The target is a DUF429 domain-containing protein from Archaea.

Target sequence: MAGVETRPSGMAVLDEELRVRTWVRFLDAEILADVDELRPVAVGIDAPLGLPRGRASLETRGPPHFRICDNELRRRGIRFFPITIGAMRKLTARGIRLAEEIRRRNIPVYETFPGGVQDLLGLPRKHHSLKGLVKGLRKLGVKNLPPKISADEADAVTCAYAVYLWWRGLCEEVGVPDEGVMILPKRRP

Starting binder sequence: IRPMVARAAREAVARNGATVTELYLYPMGTPDHWQAIMEDQNGKRWAAFLRYSRDEGRFVVDELKSD

Here is the predicted structure of the unmutated complex.
Amino acid sequence: MAGVETRPSGMAVLDEELRVRTWVRFLDAEILADVDELRPVAVGIDAPLGLPRGRASLETRGPPHFRICDNELRRRGIRFFPITIGAMRKLTARGIRLAEEIRRRNIPVYETFPGGVQDLLGLPRKHHSLKGLVKGLRKLGVKNLPPKISADEADAVTCAYAVYLWWRGLCEEVGVPDEGVMILPKRRP
Amino acid sequence: IRPMVARAAREAVARNGATVTELYLYPMGTPDHWQAIMEDQNGKRWAAFLRYSRDEGRFVVDELKSD
Repeated sequence: MAGVETRPSGMAVLDEELRVRTWVRFLDAEILADVDELRPVAVGIDAPLGLPRGRASLETRGPPHFRICDNELRRRGIRFFPITIGAMRKLTARGIRLAEEIRRRNIPVYETFPGGVQDLLGLPRKHHSLKGLVKGLRKLGVKNLPPKISADEADAVTCAYAVYLWWRGLCEEVGVPDEGVMILPKRRP
Repeated sequence: IRPMVARAAREAVARNGATVTELYLYPMGTPDHWQAIMEDQNGKRWAAFLRYSRDEGRFVVDELKSD
């Protein structure tokens, strides 16, 4: 399972025993080369992977501002910035391109939102407490976390962990394919 | 409730030197939490998270982000 944080690109790969490797990439070509080398069963990308239905461009002003998965986050009170504002527009375009390239390699790609995963698992977000986030990931069973990892790498580990939960059948899929399908940990059974 | 949320959002943008020209409000799970998506006089886009402050008796902006 692999997770990709897109600004700068934090990278993580998890095996079935939750042993992790992390690193940083700056270019999409480097990320794709890593995917080709690692051949993960699935990739989680920390970026929106589509536009709201009825919207051809994020540059157009006004609604619709939210995808189906975004509305579900909002319903749950999970904070996220809309895809129509600021750096989110550029991030979305990059995420869509990366997802297309990875899918051409016959590797499934899911949108992962590390903040949402952290909220649902009871972990602090990185800007609240990076140390608390890393400690929480270790408590979840993630092994080999370096003592000093960047915030981007910690979010990448979160994305990879979300893909691990998906692989275990412990995620729900939110949204529709043409807007991007986000995976989130299942609410408690 | 919507006028109170709108006022807090417009005031937050005004404190940053801009005037809101378009405003869209979205509940965030409960009536005490909202997201505002806004445009200003120069076409700059803003997003804010708002919560009701029991101590202040009004909505306050927790986070504000712009282009």

Every structure and outcome here is a computed prediction, with no binding experiment behind it.

Problem: What does A47V+K65I, on the binder's third and fourth strands, do to the starting design?

Solution: It is predicted to strengthen binding. Binder A47 lay against target P82, and binder K65 against target F81. The new residues keep those partners, and both reach target I85. Branched, nonpolar side chains plausibly suit this hydrophobic loop, though the swaps share the credit. This design becomes the parent, the best so far, on which further swaps are made.

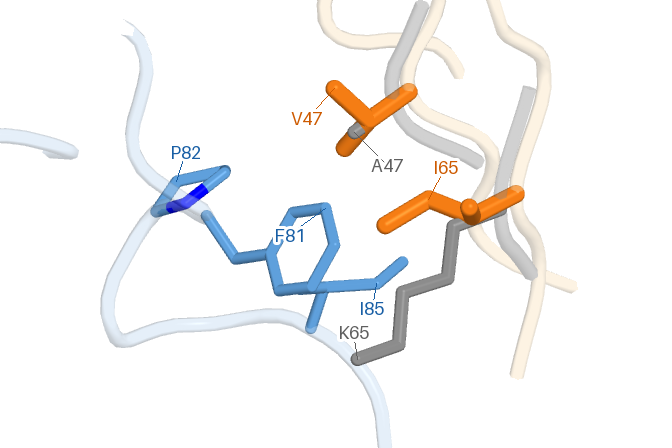
A47V+K65I beside target F81, P82 and I85, with old side chains gray, new ones orange and target residues blue. In every panel, a dashed line is a polar contact in that particular model; the text counts only contacts that most of the models share.

Problem: How does the parent respond to Y24F in the first strand plus E56R in a loop?

Solution: The ranking is about the same, and the parent stays. Binder Y24 rested against target G62, P63 and H65, while F24, lacking the hydroxyl, keeps only P63 and H65. Binder position 56 has no lasting hold on the target with either charge.

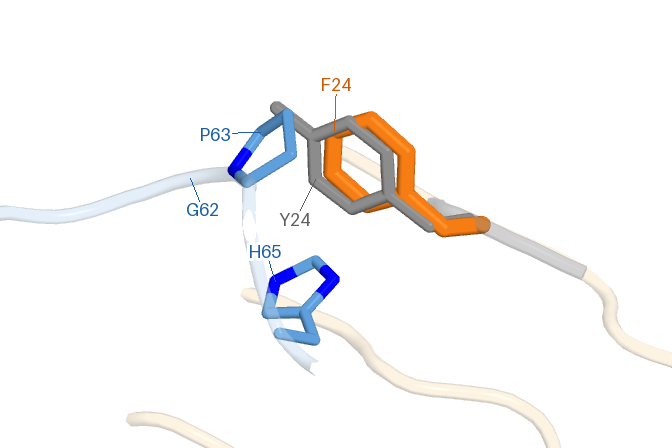
Y24F beside target G62, P63 and H65.

Problem: What about Y24F by itself?

Solution: Predicted binding is weaker, so the swap is dropped. Here binder F24 meets target G62, P63 and H65 just as tyrosine did, leaving the loss unexplained. E56R may have offset a cost in the previous design, but no contact shows how.

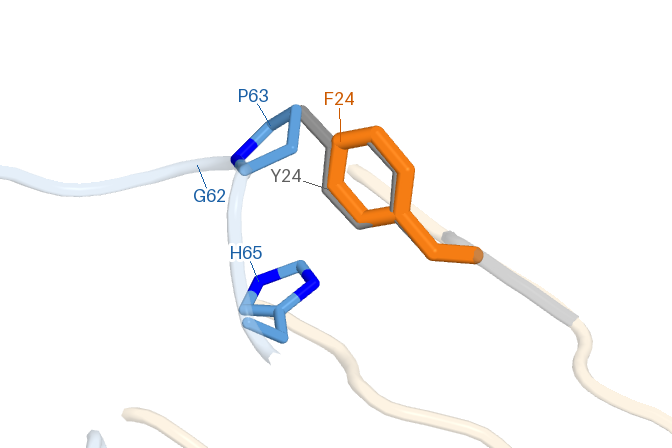
Y24F with target G62, P63 and H65 around it.

Problem: Does N16H, in the binder's helix, change anything?

Solution: The design ranks level with the parent and is not kept. Neither asparagine nor histidine engages the target consistently, which fits a position outside the interface.

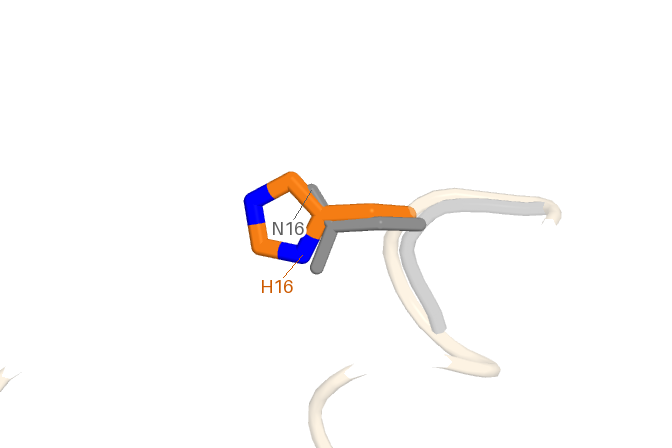
N16H, with no target residue near enough to draw.

Problem: What follows from F49Y+I65V, on the third and fourth strands?

Solution: The design ranks far worse and is discarded. In the parent, binder F49 lies against target R79 and F81, and binder I65 against target F81 and I85. The new complex cannot be modelled reliably. Adding a hydroxyl and shortening a side chain might both disturb the fit around target F81, but either could be responsible.

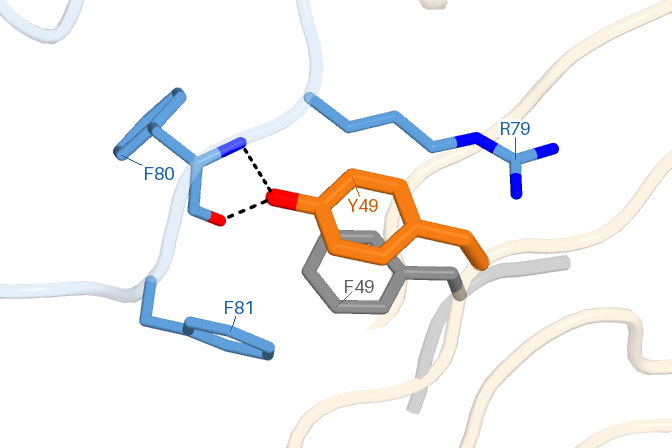
F49Y near target R79, F80 and F81.

Problem: How does R2E+Y24F+P27E+Q35M fare, with swaps in the helix and the first two strands?

Solution: It ranks better and becomes the parent, carrying all four swaps. Binder M35 keeps the glutamine's contacts with target F66 and P82 and adds F80, as might be expected of a flexible, nonpolar chain among rings. Binder F24 keeps its neighbors, E27 preserves the backbone hydrogen bond to target R74, and position 2 stays out of the interface. Elsewhere, binder E39 trades a hydrogen bond to target G62 for a salt bridge with R61. Methionine is a tempting explanation, but it is not tested alone.

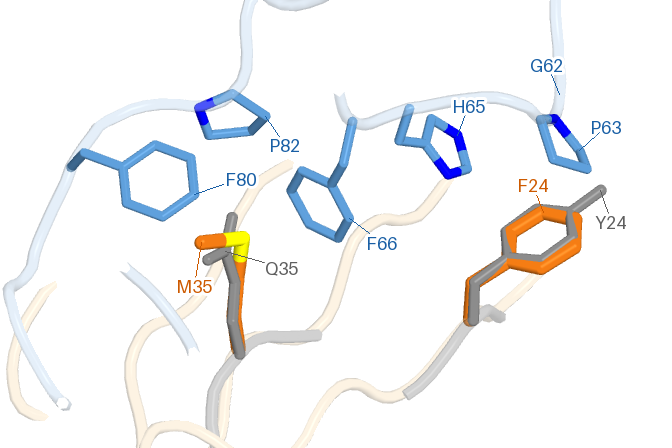
Y24F and Q35M among target G62, P63, H65, F66, F80 and P82.

Problem: What is the effect of Y26F+E39K, on the first and second strands?

Solution: Predicted binding is much weaker, and the parent stands. Binder Y26 was hydrogen-bonded to target H65 and nestled against F66 and R74, while binder E39 paired with target R61. No trustworthy arrangement emerges for the new pair of chains. Phenylalanine cannot make the side-chain hydrogen bond, and lysine would bring positive charge to an arginine, so both are suspects.

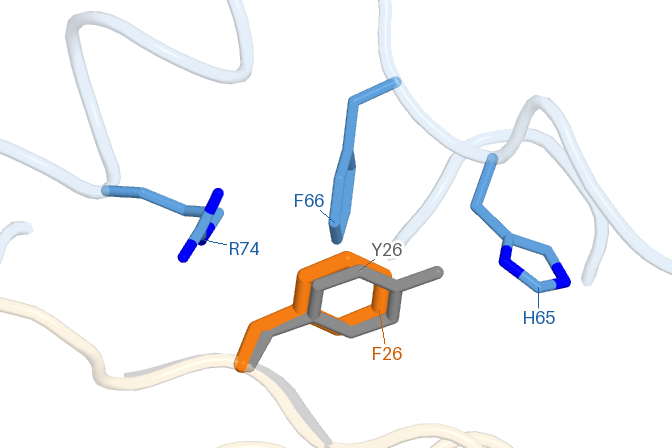
Y26F, overlaid on the parent's pose, beside target H65, F66 and R74.

Problem: Where does E27H+R45V, on the first and third strands, leave the design?

Solution: It ranks worse and is set aside. Binder H27 retains the backbone bond to target R74. Binder R45, however, had hydrogen-bonded to the backbone of target L58, E59 and T84, whereas valine merely touches R61, T84 and I85. The salt bridge from binder D67 to target R89 also goes. Arginine's bonds probably outweigh its uncomfortable closeness to target R61 and R89, though E27H may contribute to the loss.

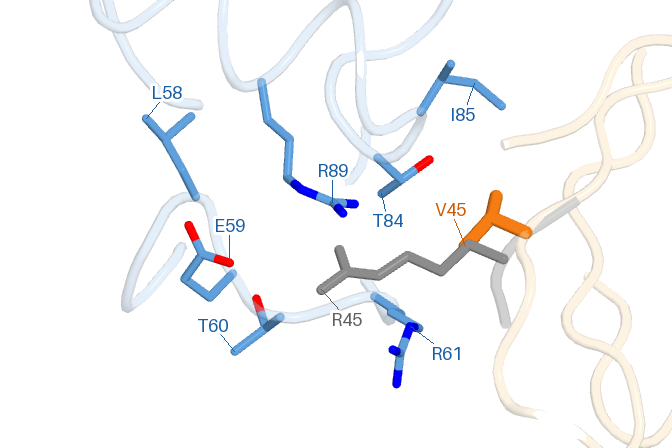
R45V among target L58, E59, T60, R61, T84, I85 and R89.

Problem: What happens with F49N alone, on the third strand?

Solution: This swap is predicted to weaken binding and is not kept. Binder F49 covered target R79 and F81, but the small, polar asparagine only grazes F81. Binder M35 also loses target F80, and binder E63 loses its salt bridge to target R79. The ring appears both to supply contact and to support its neighbors.

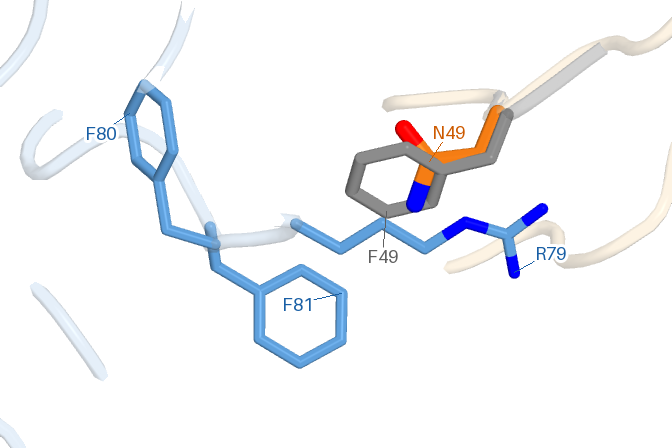
F49N beside target R79, F80 and F81.

Problem: How does M35L+D67T, in the second strand and at the binder's C-terminus, compare with the parent?

Solution: It ranks worse, so the parent remains. Of methionine's partners, target F66, F80 and P82, binder L35 holds only F66. Binder D67 had a hydrogen bond to the backbone of target G86 and a salt bridge with R89; threonine simply leans on I85 and G86. Binder Y26 also loses its hydrogen bond to target H65. Shorter reach and lost charge are both plausible causes.

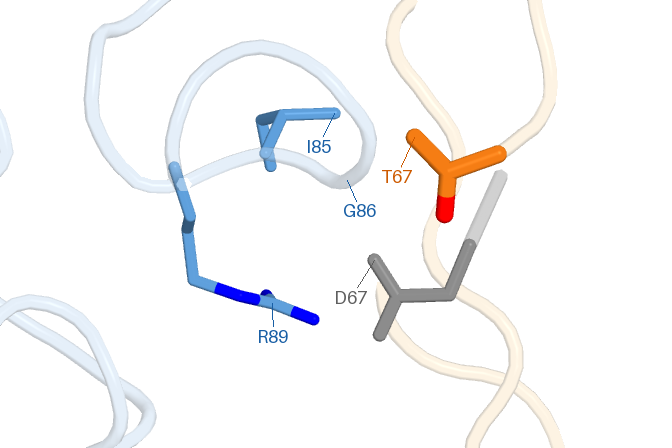
D67T near target I85, G86 and R89.

Problem: What does E63Q+D67R, in the fourth strand and at the C-terminus, do?

Solution: It is predicted to weaken binding sharply and is dropped. Binder E63 formed a salt bridge with target R79 and touched F81; glutamine manages only a hydrogen bond to R79. Binder R67 gives up the pairing with target R89 and scarcely reaches G86, and binder R45 loses its bonds to target L58 and E59. Removing acids that face arginines probably hurts, although the two effects cannot be separated.

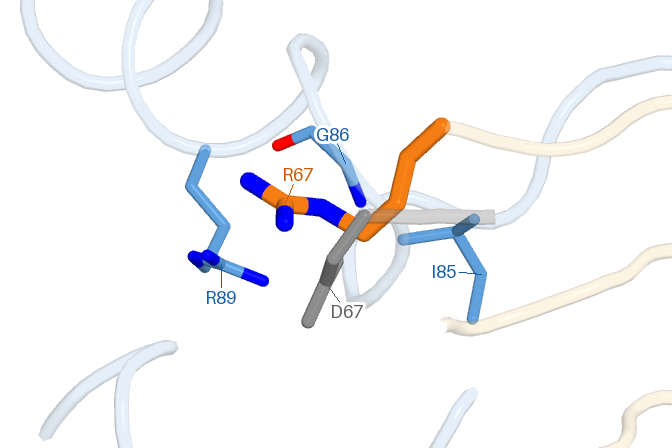
D67R near target I85, G86 and R89.

Problem: What comes of A12S+E22A, in the helix and first strand?

Solution: Predicted binding is stronger, and this is the new parent. Neither position holds the target before or after. Elsewhere, binder Y26 adds close contact with target H65, binder R45 gains a salt bridge with target E59, and binder E39 exchanges its bridge to target R61 for a hydrogen bond to the G62 backbone. The benefit may be indirect, and the contacts do not reveal which swap produces it.

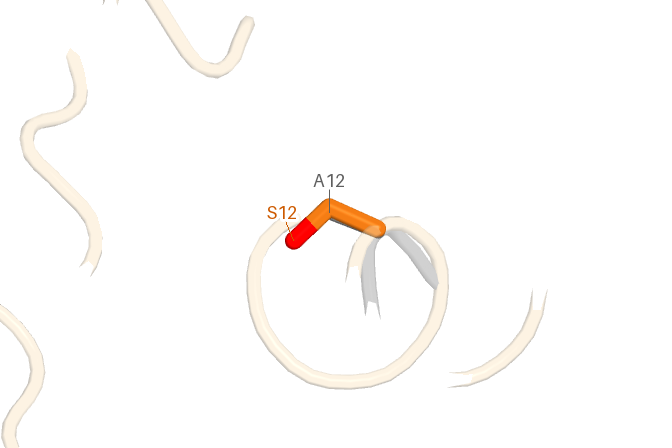
A12S, with no target residue close enough to show.

Problem: How does G29Q+M35E+V47I+I65T fare, spread over a loop and three strands?

Solution: It ranks far worse and is abandoned. In the parent, binder G29 bonds backbone to backbone with target R74, while binder M35, V47 and I65 together cover target F66, F80, F81, P82 and I85. The new design has no dependable placement on the target. Glutamate and threonine probably suit that nonpolar surface poorly, and glutamine or isoleucine could crowd their sites, but no single cause is established.

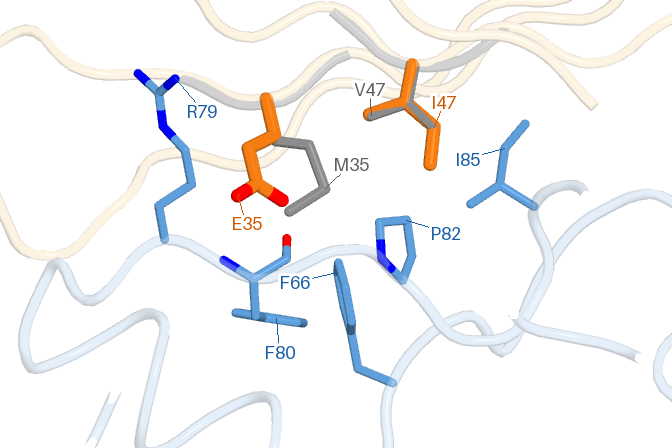
M35E and V47I, overlaid on the parent's pose, near target F66, R79, F80, P82 and I85.

Problem: What results from F24D+I37V, on the first and second strands?

Solution: Predicted binding is far weaker, and neither swap is kept. Binder F24 lay across target G62, P63 and H65, but aspartate only brushes the last two. Binder I37 reached target H65, F66 and P82, while valine retains just H65. The hydrogen bond from binder Y26 to target H65 disappears too. Together, the smaller side chains seem to leave this patch underfilled.

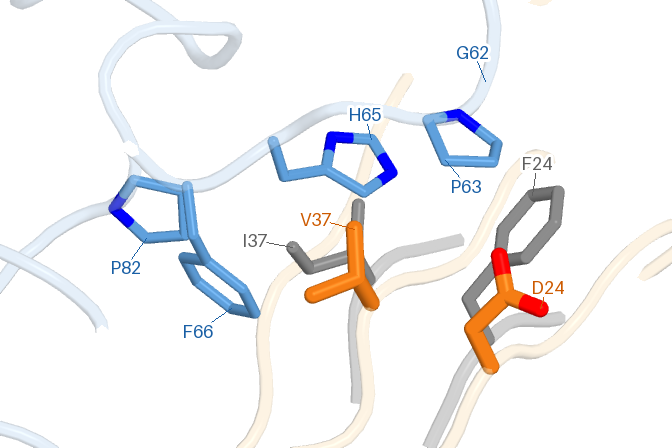
F24D and I37V beside target G62, P63, H65, F66 and P82.

Problem: What does E27M, on the first strand, do by itself?

Solution: It ranks better and becomes the parent. Binder M27 makes the same backbone hydrogen bond to target R74 that glutamate did. With only one swap, the credit belongs to methionine, yet the unchanged contacts offer no explanation.

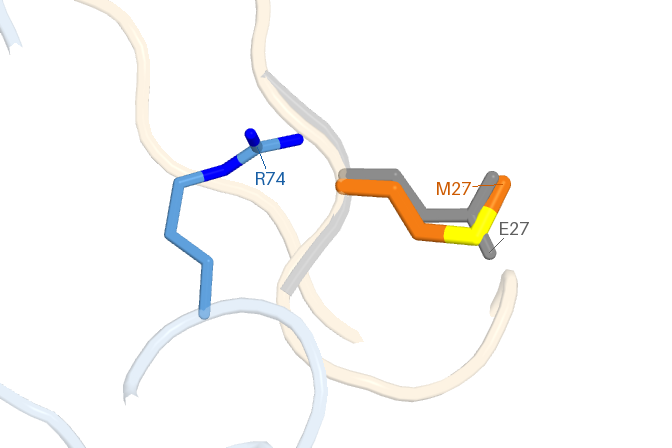
E27M beside target R74.

Problem: How does the parent take Y26W+F49Q, on the first and third strands?

Solution: The design ranks much worse and is dropped. Binder Y26 had fitted against target H65, F66 and R74, hydrogen-bonding to H65, and binder F49 had covered target R79 and F81. Now the binding geometry is too uncertain to read. Tryptophan may be too bulky, and glutamine removes a ring, as asparagine did earlier, but their shares are unknown.

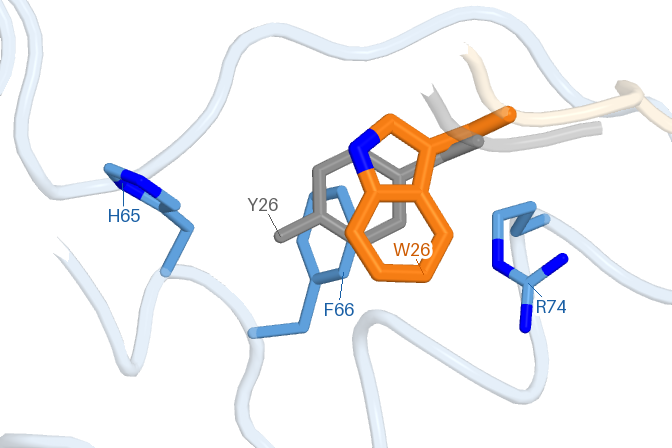
Y26W near target H65, F66 and R74.

Problem: What about Y26F alone?

Solution: It is predicted to weaken binding greatly, and the parent stays. Binder F26 still lies against target H65, F66 and R74, but the hydrogen bond to H65 is gone. Since only the hydroxyl is removed, that bond is the likely difference. This swap could also account for much of the earlier loss with Y26F+E39K.

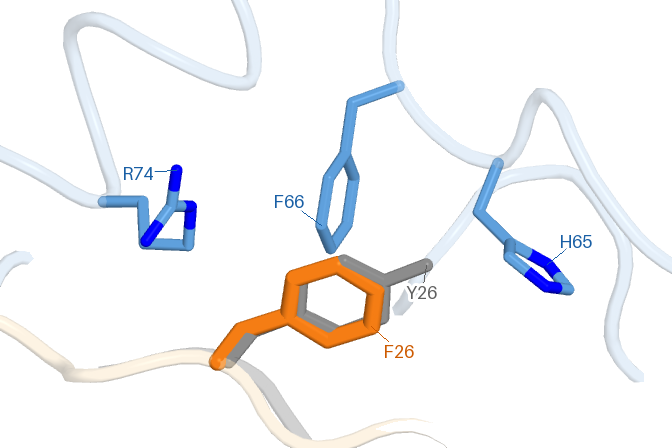
Y26F beside target H65, F66 and R74.

The best design overall is the one made by E27M. It ranks far better than the start, has a confidently predicted interface, and carries R2E+A12S+E22A+Y24F+P27M+Q35M+A47V+K65I.

Final binder sequence: IEPMVARAARESVARNGATVTALFLYMMGTPDHWMAIMEDQNGKRWVAFLRYSRDEGRFVVDELISD

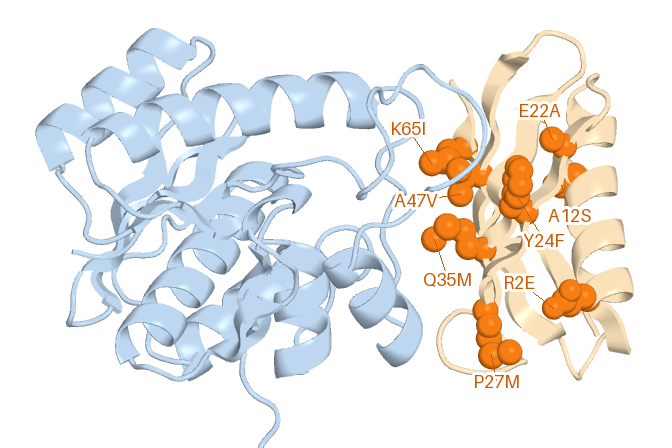
The final complex, with the target pale blue, the binder pale orange and side chains that differ from the start as orange spheres.

The predictions favor a binder whose strands present nonpolar side chains to the target's loops. The clearest preferences, each tested alone, are binder Y26, whose hydroxyl bonds to target H65, and binder F49, whose ring covers target R79 and F81. Combined swaps suggest keeping binder M35, I37, V47 and I65 against the surface formed by target F66, F80, F81, P82 and I85, with an aromatic ring at binder position 24 over target P63 and H65. Binder positions 27 and 29 hold target R74 through their backbones, and methionine is preferred to glutamate at 27.

Around this core, the predictions favor acids facing the target's arginines: binder E39 by target R61, binder D62 and E63 by target R79, and binder D67 by target R89. Binder R45 is the exception in charge, bonding to the target's backbone and pairing with its E59. They disfavor losing the hydroxyl at binder position 26, putting smaller or polar residues in the nonpolar core, and neutralizing or reversing the acids that face those arginines.